A nanobody against a Galleriinae fatty acid-binding protein

A phenylalanine on a loop, surrounded in the starting model by side chains from all three CDRs of the nanobody, is the landmark of this site. It belongs to the target, fatty acid-binding protein, heart-like isoform X1, from Galleriinae.

Target sequence: MEEFLGKKYMMTYEENLAEYLSFLGINKSSQSFFIRVEMVFSLHRASNGSYFFKASSQFGDYELSFKPGEEFDDFDFDFRKGRCVITIDGHTMTMIQRSGNGKISKSVMEYYPDKLIVTTTALGFKKIVKRQYTVVQ

Starting nanobody, 118 residues: QVQLVESGGGLVQPGGSLRLSCAASGFTFSKYTMNWYRQVPGQGLEWVTSIGTTGFILYADSVKGRFTVSRDNPKSTVSLQMNSLKPEDTGVYYCMALKLGKKIEYHWGQGTQVTVSS

Co-folded model of the target and the binder:
């Protein structure tokens, strides 16, 4: 993971994201907000072995901290509290999320020198969600 | 104590106008992104508009061109001018204050009813 720290990523491709957000209970208006916001994120490492994502948008910055393998509280797209765990194996992160409404999702984040590929599946959802992020300046 | 109090809702005919206001207290208003959401019967909460700390604004497609959001930081208020109202705009309108940073902080108001009906 060290070679990917501090790299900035922006989504440049998605497949089935809208259907997935609808499955999670996110209405079309709230879905359009996420499409219109230009989110750029980066991964960083803290001195205690923790990691954090820093996300930047037109509305400001926020951080999401985690230790690999330890559960933490997360907020879903409509600010409902959920539970999350992230594990790391080589250049692959696996995130398991339980949203506030009980939906369970798995995201596999594969880091490459010039891109990040995120594949998401969820219990009861029949499609595979794909997102591609490009390294930006 | 944090409070968000919406006002200005009511009954209006299609094509009419309403102006909603949200009065904030108990936090540093200028550091929060202010948002309007609405609860439509039988549906979840719908995002309507957001106005950031720098004045950056986004609108939902369904209201763009009809609604105008503004904020008055000295008065700690956010307002929503709603023109050309449609029956589909009927719902409970909530303001929400969002502070980004190392921790996400958010606060919801109690809501104000808007009814658009003949």
């Amino acid at each position: 993971m060290e070679e990917f720290l501090g790299k900035k990523y922006m989504m440049t491709y998605e497949e089935n994201l809208a259907e997935y957000l609808s499955f999670l209970g996110i209405n079309k208006s709230s879905q359009s907000f996420f499409i219109r916001v230009e989110m750029v994120f980066s991964l960083h490492r803290a001195s205690n072995g923790s990691y954090f994502f820093k996300a930047s948008s037109q509305f400001g910055d926020y951080e999401l901290s985690f230790k690999p393998g330890e559960e933490f509280d997360d907020f879903d797209f409509d600010f409902r509290k959920g539970r999350c765990v992230i594990t790391i194996d080589g250049h692959t992160m696996t995130m398991i999320q339980r949203s506030g409404n009980g939906k369970i999702s798995k995201s596999v984040m594969e880091y490459y020198p010039d891109k990040l590929i995120v594949t998401t599946t969820a219990l009861g959802f029949k499609k595979i969600v794909k997102r591609q992020y490009t390294v930006v300046q | 104590q944090v409070q968000l109090v919406e006002s200005g809702g009511g009954l209006v005919q299609p094509g009419g106008s309403l102006r909603l206001s949200c009065a904030a207290s108990g936090f540093t208003f200028s550091k929060y992104t202010m948002n309007w959401y609405r609860q439509v019967p039988g549906q979840g909460l719908e995002w309507v508009t957001s106005i950031g700390t720098t004045g950056f604004i986004l609108y939902a497609d369904s209201v763009k061109g009809r609604f105008t959001v503004s904020r008055d930081n000295p008065k700690s208020t956010v307002s929503l001018q709603m023109n050309s109202l449609k029956p589909e705009d009927t719902g409970v309108y909530y303001c929400m204050a969002l502070k980004l940073g190392k921790k996400i902080e958010y606060h919801w108001g109690q809501g104000t009813q808007v009814t658009v009906s003949s």

Nothing here is measured in a lab: both the structures and the outcomes are computed predictions. Numbering runs sequentially along each chain and follows no antibody scheme.

The landmark is target Phe59, contacted by binder Thr33, Ser50, Phe56, Leu58 and Leu100. In the helical part of the site, framework Trp47 lies against target Ser29 and Phe33, and binder Asp61 forms a salt bridge with target Arg36. Along the strands, CDR3 hydrogen-bonds to the backbone of target Asp61 and Glu63 and rests on target Tyr62, Phe75 and Phe79. Each variant is made from the incumbent, the best design so far, and a substitution is carried forward only if the variant ranks higher.

Ile104→Leu, in CDR3, ranks higher than the starting design and becomes the incumbent. The isoleucine lies against target Tyr62 and Phe79; leucine keeps both and also reaches Phe75. The side chains are equal in size and similarly hydrophobic, so the gain probably comes from shape, with a branch farther from the backbone fitting this aromatic patch better.

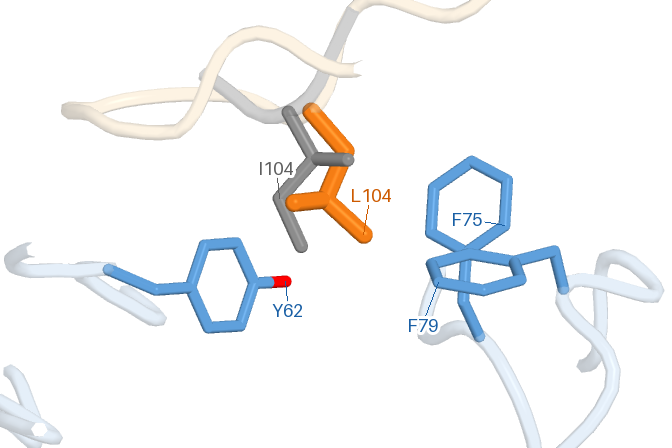
Ile104→Leu, with the old side chain in gray, the new one in orange, and target Tyr62, Phe75 and Phe79 in blue. In every panel, a dashed line is a polar contact in that particular model; the text goes by what most predictions agree on, which may be fewer bonds.

Thr33→Ile, in CDR1, ranks about level with the incumbent and is not kept. Either residue contacts target Phe59, and elsewhere binder Leu100 picks up target Asp61. Replacing the hydroxyl with hydrocarbon might seem attractive beside a phenyl ring, but the larger side chain finds no new partner.

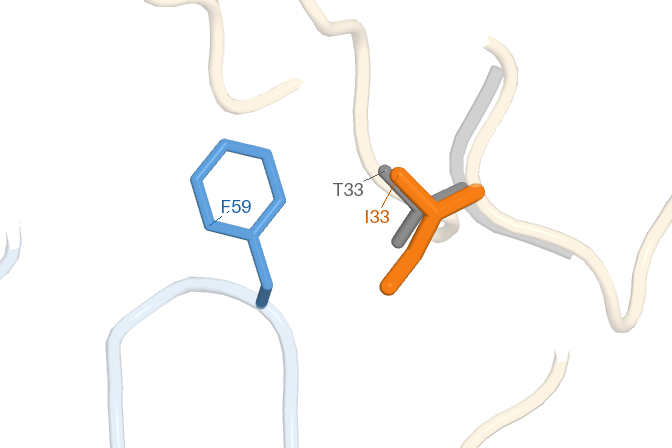
Thr33→Ile beside target Phe59.

Lys102→Pro, in CDR3, is predicted to diminish binding sharply. The lysine lies along target Glu63, whereas proline only grazes it. The substitution removes a positive charge beside an acidic residue, and it also removes a backbone NH and restricts the loop next to binder Gly101, which pairs with the target strand. Any of these could contribute.

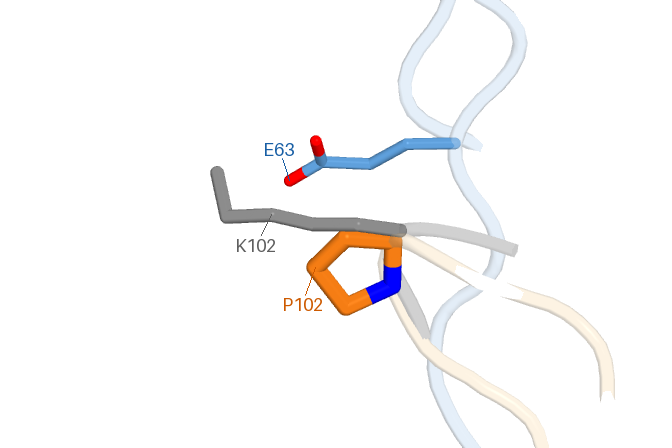
Lys102→Pro beside target Glu63.

With Ser50→Val, in CDR2, the design ranks far lower. Serine touches target Phe59, and valine touches Phe33 as well, so the contacts alone do not explain the drop. Possibly a branched side chain is too bulky where these rings meet the binder, or the hydroxyl is missed.

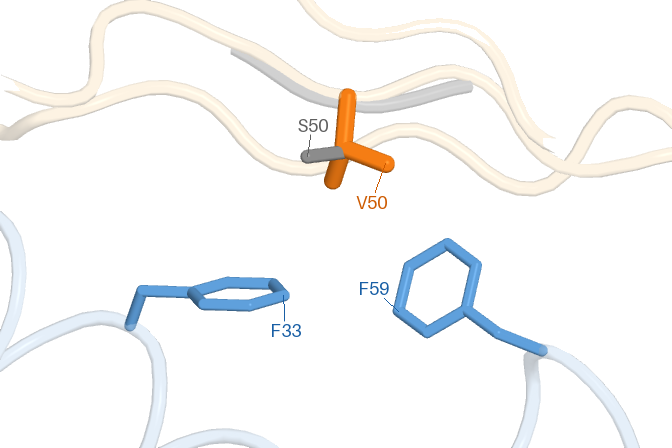
Ser50→Val with target Phe33 and Phe59.

Tyr59→Leu, in the binder's CDR2, leaves the ranking essentially unchanged. The backbone hydrogen bond from this position to target Arg36 is present with either residue. A main-chain interaction need not depend on the side chain, which probably explains why the ring can go at no evident cost.

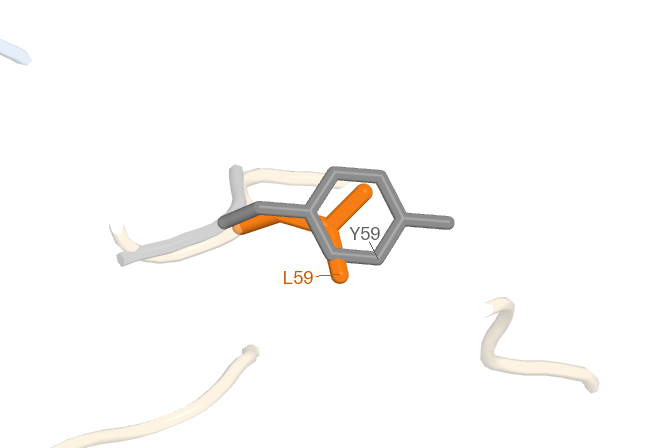
Binder Tyr59→Leu, with no target residue near enough to be drawn.

Gly101→His, in CDR3, ranks far below the incumbent. Glycine makes backbone-to-backbone hydrogen bonds with target Asp61 and Glu63, and histidine retains only the link to Asp61. Binder Lys102 takes over the pairing with Glu63 and binder Leu100 gains target Tyr62, but these shifts do not compensate. The likely reading is that close strand pairing relies on glycine's small size or conformational freedom.

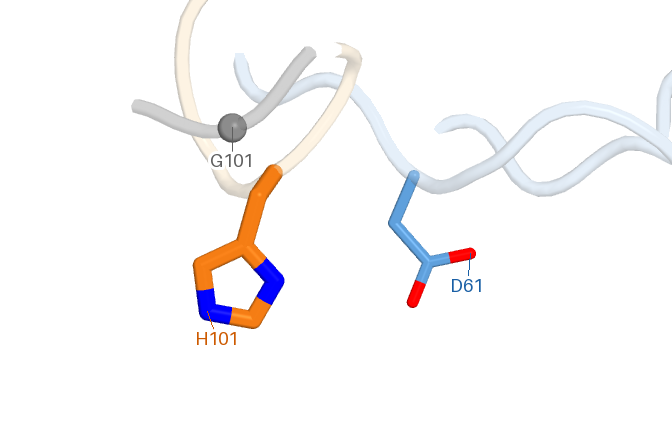
Gly101→His beside target Asp61.

Tyr106→Phe, in CDR3, is predicted to boost binding and joins Leu104 in the incumbent. The tyrosine contacts target Phe75, while phenylalanine engages both Phe75 and Phe79. A hydroxyl is costly to bury without a hydrogen-bond partner, so removing it plausibly lets the ring settle more fully against these nonpolar side chains.

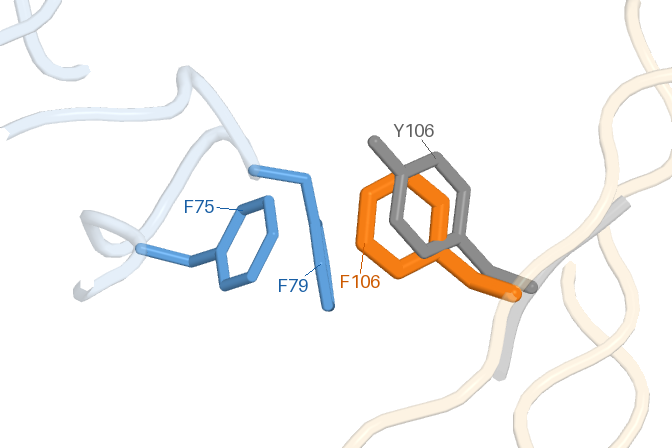
Tyr106→Phe with target Phe75 and Phe79.

Phe56→Arg, in CDR2, ranks much lower. The phenylalanine covers target Gln58 and Phe59; arginine stays against Gln58 but loses Phe59. A flexible, charged side chain is a poor replacement for ring-to-ring packing, and neither target residue offers a negative charge in return, which probably accounts for the loss.

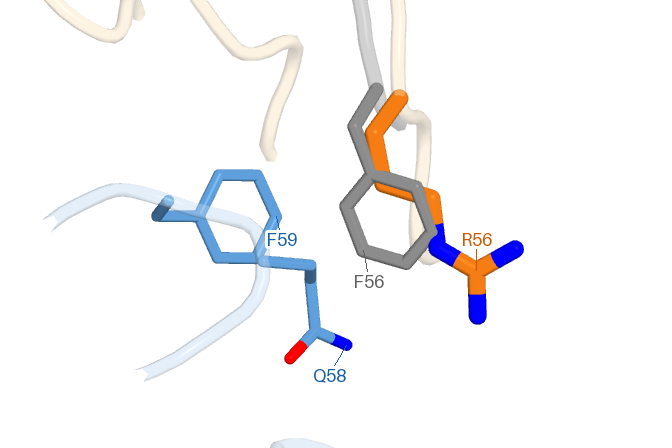
Phe56→Arg with target Gln58 and Phe59.

Thr33→Ile, now made in the incumbent carrying Phe106, again ranks about the same. Target Phe59 remains the partner before and after. This edge of the contact appears to accept either β-branched residue without rewarding extra hydrophobicity, and threonine stays.

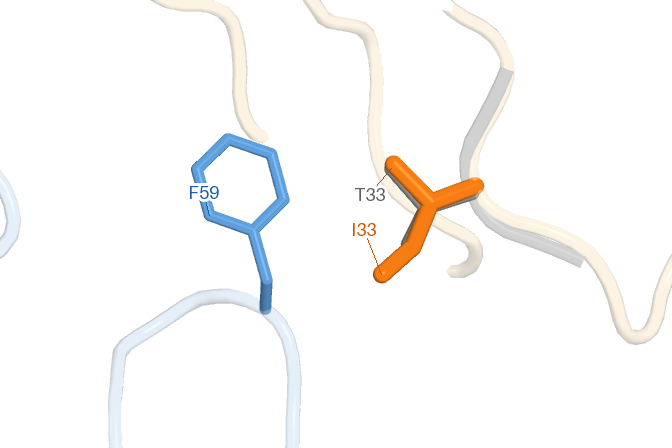
Thr33→Ile next to target Phe59.

Gly52→Ser, in CDR2, makes no appreciable difference to the ranking. Glycine has only a glancing contact with target Phe59, and serine rests against it more fully. There seems to be room for a small side chain, though a polar one may have little to offer a phenyl ring.

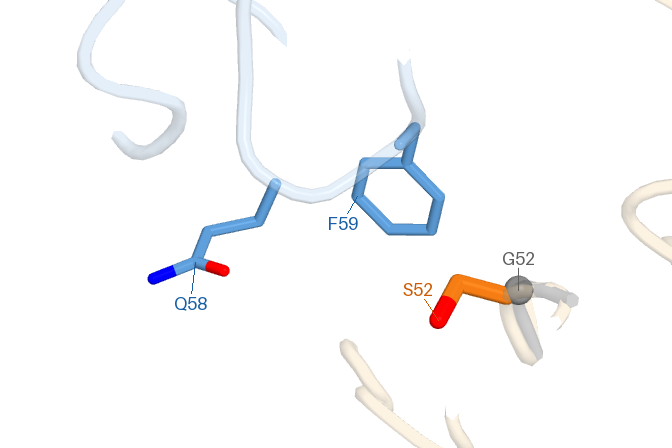
Gly52→Ser with target Gln58 and Phe59.

Leu58→Met, in CDR2, ranks higher and is carried forward with Leu104 and Phe106. Going into this variant, the leucine contacts target Phe33 and Phe59. Methionine holds those, adds Val37, and reaches Arg36, which leucine also touches in the starting model. Its longer, unbranched and flexible chain seems better able to span the surface between the target's helix and the Phe59 loop.

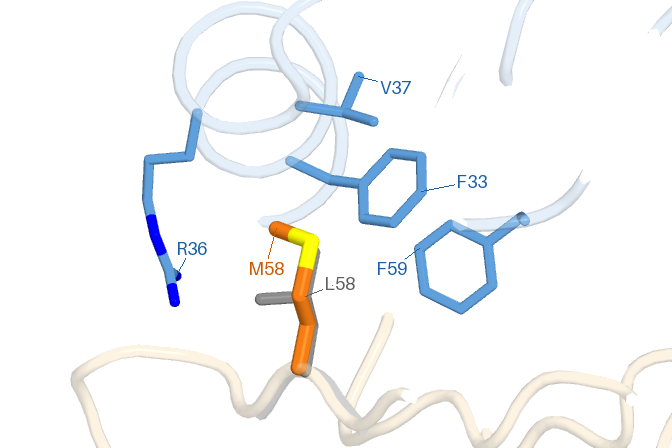
Leu58→Met among target Phe33, Arg36, Val37 and Phe59.

Phe56→Tyr ranks on a par with the new incumbent and is not adopted. Tyrosine preserves the contacts with target Gln58 and Phe59. Set beside the arginine result, this suggests that the ring is the useful feature here and that an added hydroxyl is simply tolerated, unlike the one at binder position 106.

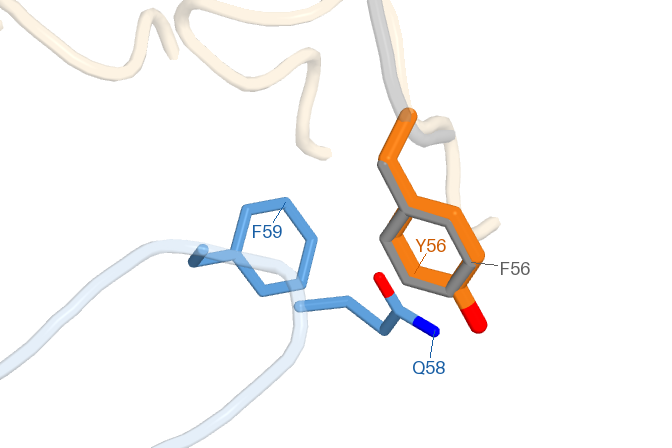
Phe56→Tyr with target Gln58 and Phe59.

Gly52→Ser, repeated with Met58 in place, is once more neutral in the ranking. Serine again turns a marginal touch on target Phe59 into a fuller contact. As before, closer contact brings no predicted advantage, so glycine remains.

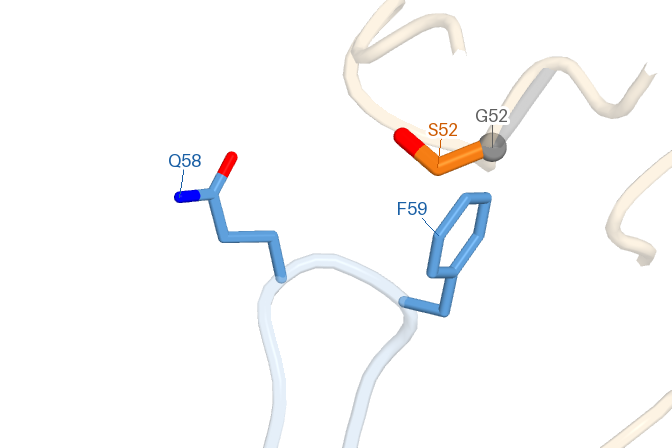
Gly52→Ser near target Gln58 and Phe59.

Leu104→Phe is predicted to diminish binding. Leucine bridges target Tyr62, Phe75 and Phe79, whereas the new ring keeps the phenylalanines and loses Tyr62. An aromatic patch does not necessarily favor an aromatic partner. Of the residues tried here, isoleucine misses Phe75 and phenylalanine misses Tyr62, so leucine's advantage appears to lie in reaching the whole patch.

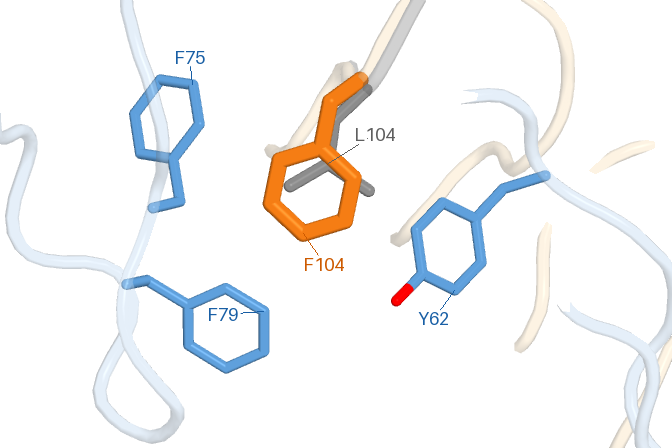
Leu104→Phe with target Tyr62, Phe75 and Phe79.

Gly101→His, made this time alongside Phe106 and Met58, again ranks far lower. The backbone bond to target Asp61 survives and the one to Glu63 is lost, now without a neighbor taking it over. Binder Met58 also loses target Val37, hinting that a disturbance in CDR3 can spread across the interface. The same result in both backgrounds strengthens the case for glycine.

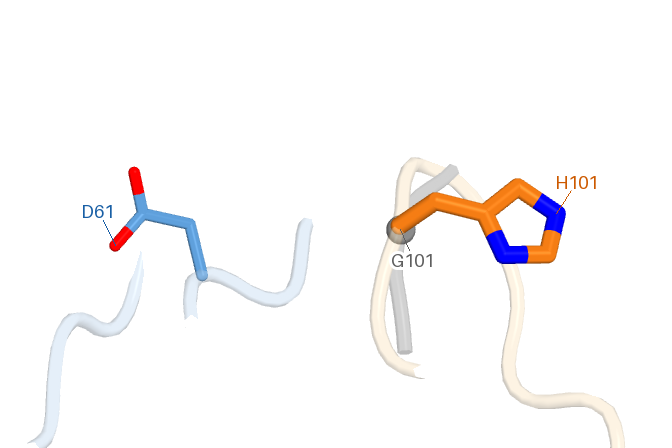
Gly101→His next to target Asp61.

The Met58→Val variant ranks lower than the incumbent. Valine still touches target Phe33 and Phe59 but falls short of Arg36 and Val37, and the backbone hydrogen bond from binder Tyr59 to target Arg36 disappears. With both leucine and valine ranking below methionine, reach seems to matter here in addition to hydrophobicity.

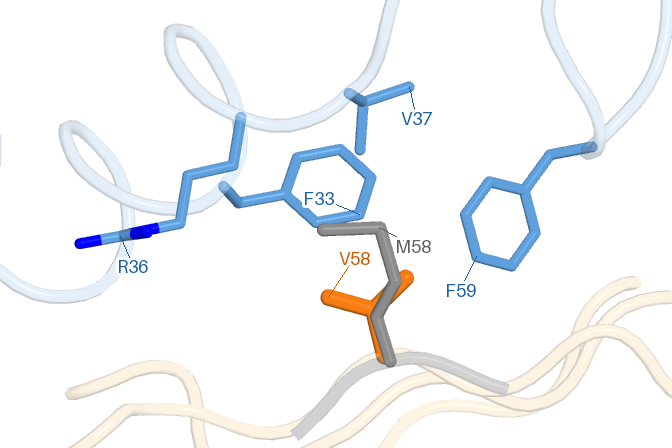
Met58→Val among target Phe33, Arg36, Val37 and Phe59.

Phe56→Arg, retried in the Met58 background, is again predicted to diminish binding greatly. Arginine keeps target Gln58 and gives up Phe59, just as before. Methionine's own contact with Phe59 apparently cannot stand in for the missing ring.

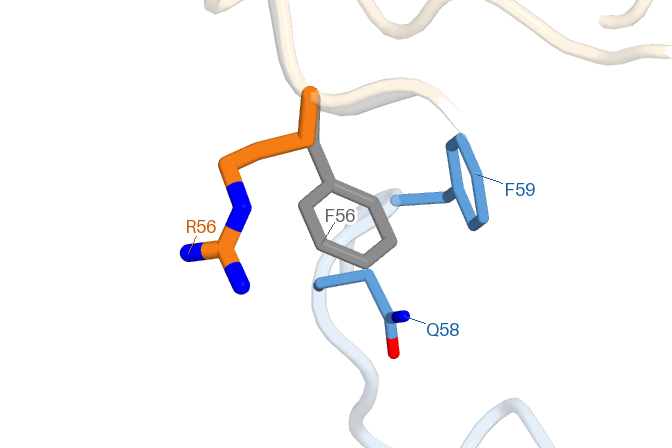
Phe56→Arg beside target Gln58 and Phe59.

Thr54→Ser, in CDR2, ranks about even with the incumbent and is not retained. Both residues merely brush target Gln58. The position lies at the rim of the interface, where losing a methyl group presumably changes little.

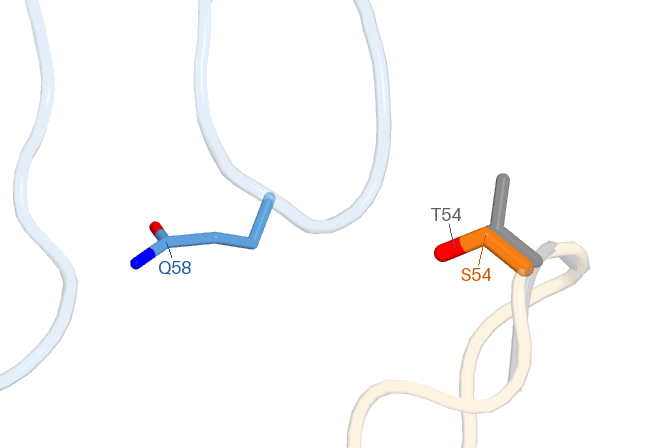
Thr54→Ser near target Gln58.

The best design overall carries Leu58→Met, Ile104→Leu and Tyr106→Phe. It ranks far higher than the start, and its interface is predicted with confidence.

Final sequence: QVQLVESGGGLVQPGGSLRLSCAASGFTFSKYTMNWYRQVPGQGLEWVTSIGTTGFIMYADSVKGRFTVSRDNPKSTVSLQMNSLKPEDTGVYYCMALKLGKKLEFHWGQGTQVTVSS

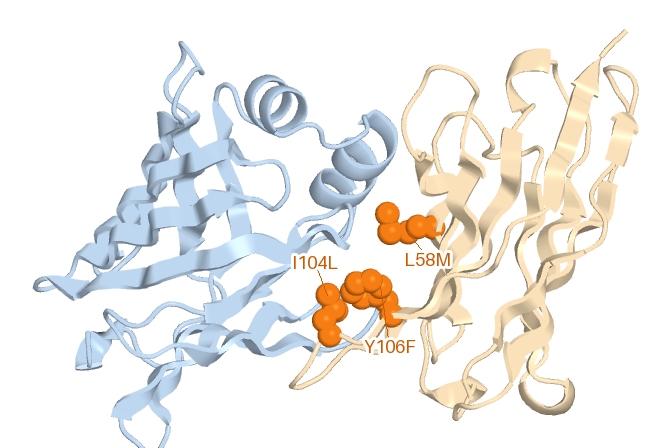
The whole final complex, with the target in pale blue, the binder in pale orange, and binder Met58, Leu104 and Phe106 as orange spheres.

What the predictions favor against this target is well-fitted nonpolar contact with its aromatic residues. On the strand patch of target Tyr62, Phe75 and Phe79, that means leucine at binder position 104, in preference to isoleucine or phenylalanine, and a ring without a hydroxyl at 106. Around target Phe59, it means an aromatic residue at binder position 56, either phenylalanine or tyrosine, and a long, flexible methionine at 58 that extends to target Phe33, Arg36 and Val37. Binder Gly101 is favored for backbone pairing with target Asp61 and Glu63, with Lys102 retained beside it and a small serine at 50. The framework contacts from binder Leu45, Trp47 and Asp61 persist in the final model, though no variant tests them.

The changes to avoid most, by these predictions, are valine at binder position 50, arginine at 56, histidine at 101 and proline at 102; shortening 58 to valine or enlarging 104 to phenylalanine carries a smaller but clear penalty. Binder positions 33, 52, 54 and 59 accept the substitutions tried without benefit. The predicted gains all come from conservative changes that widen an existing hydrophobic contact while keeping its original partners.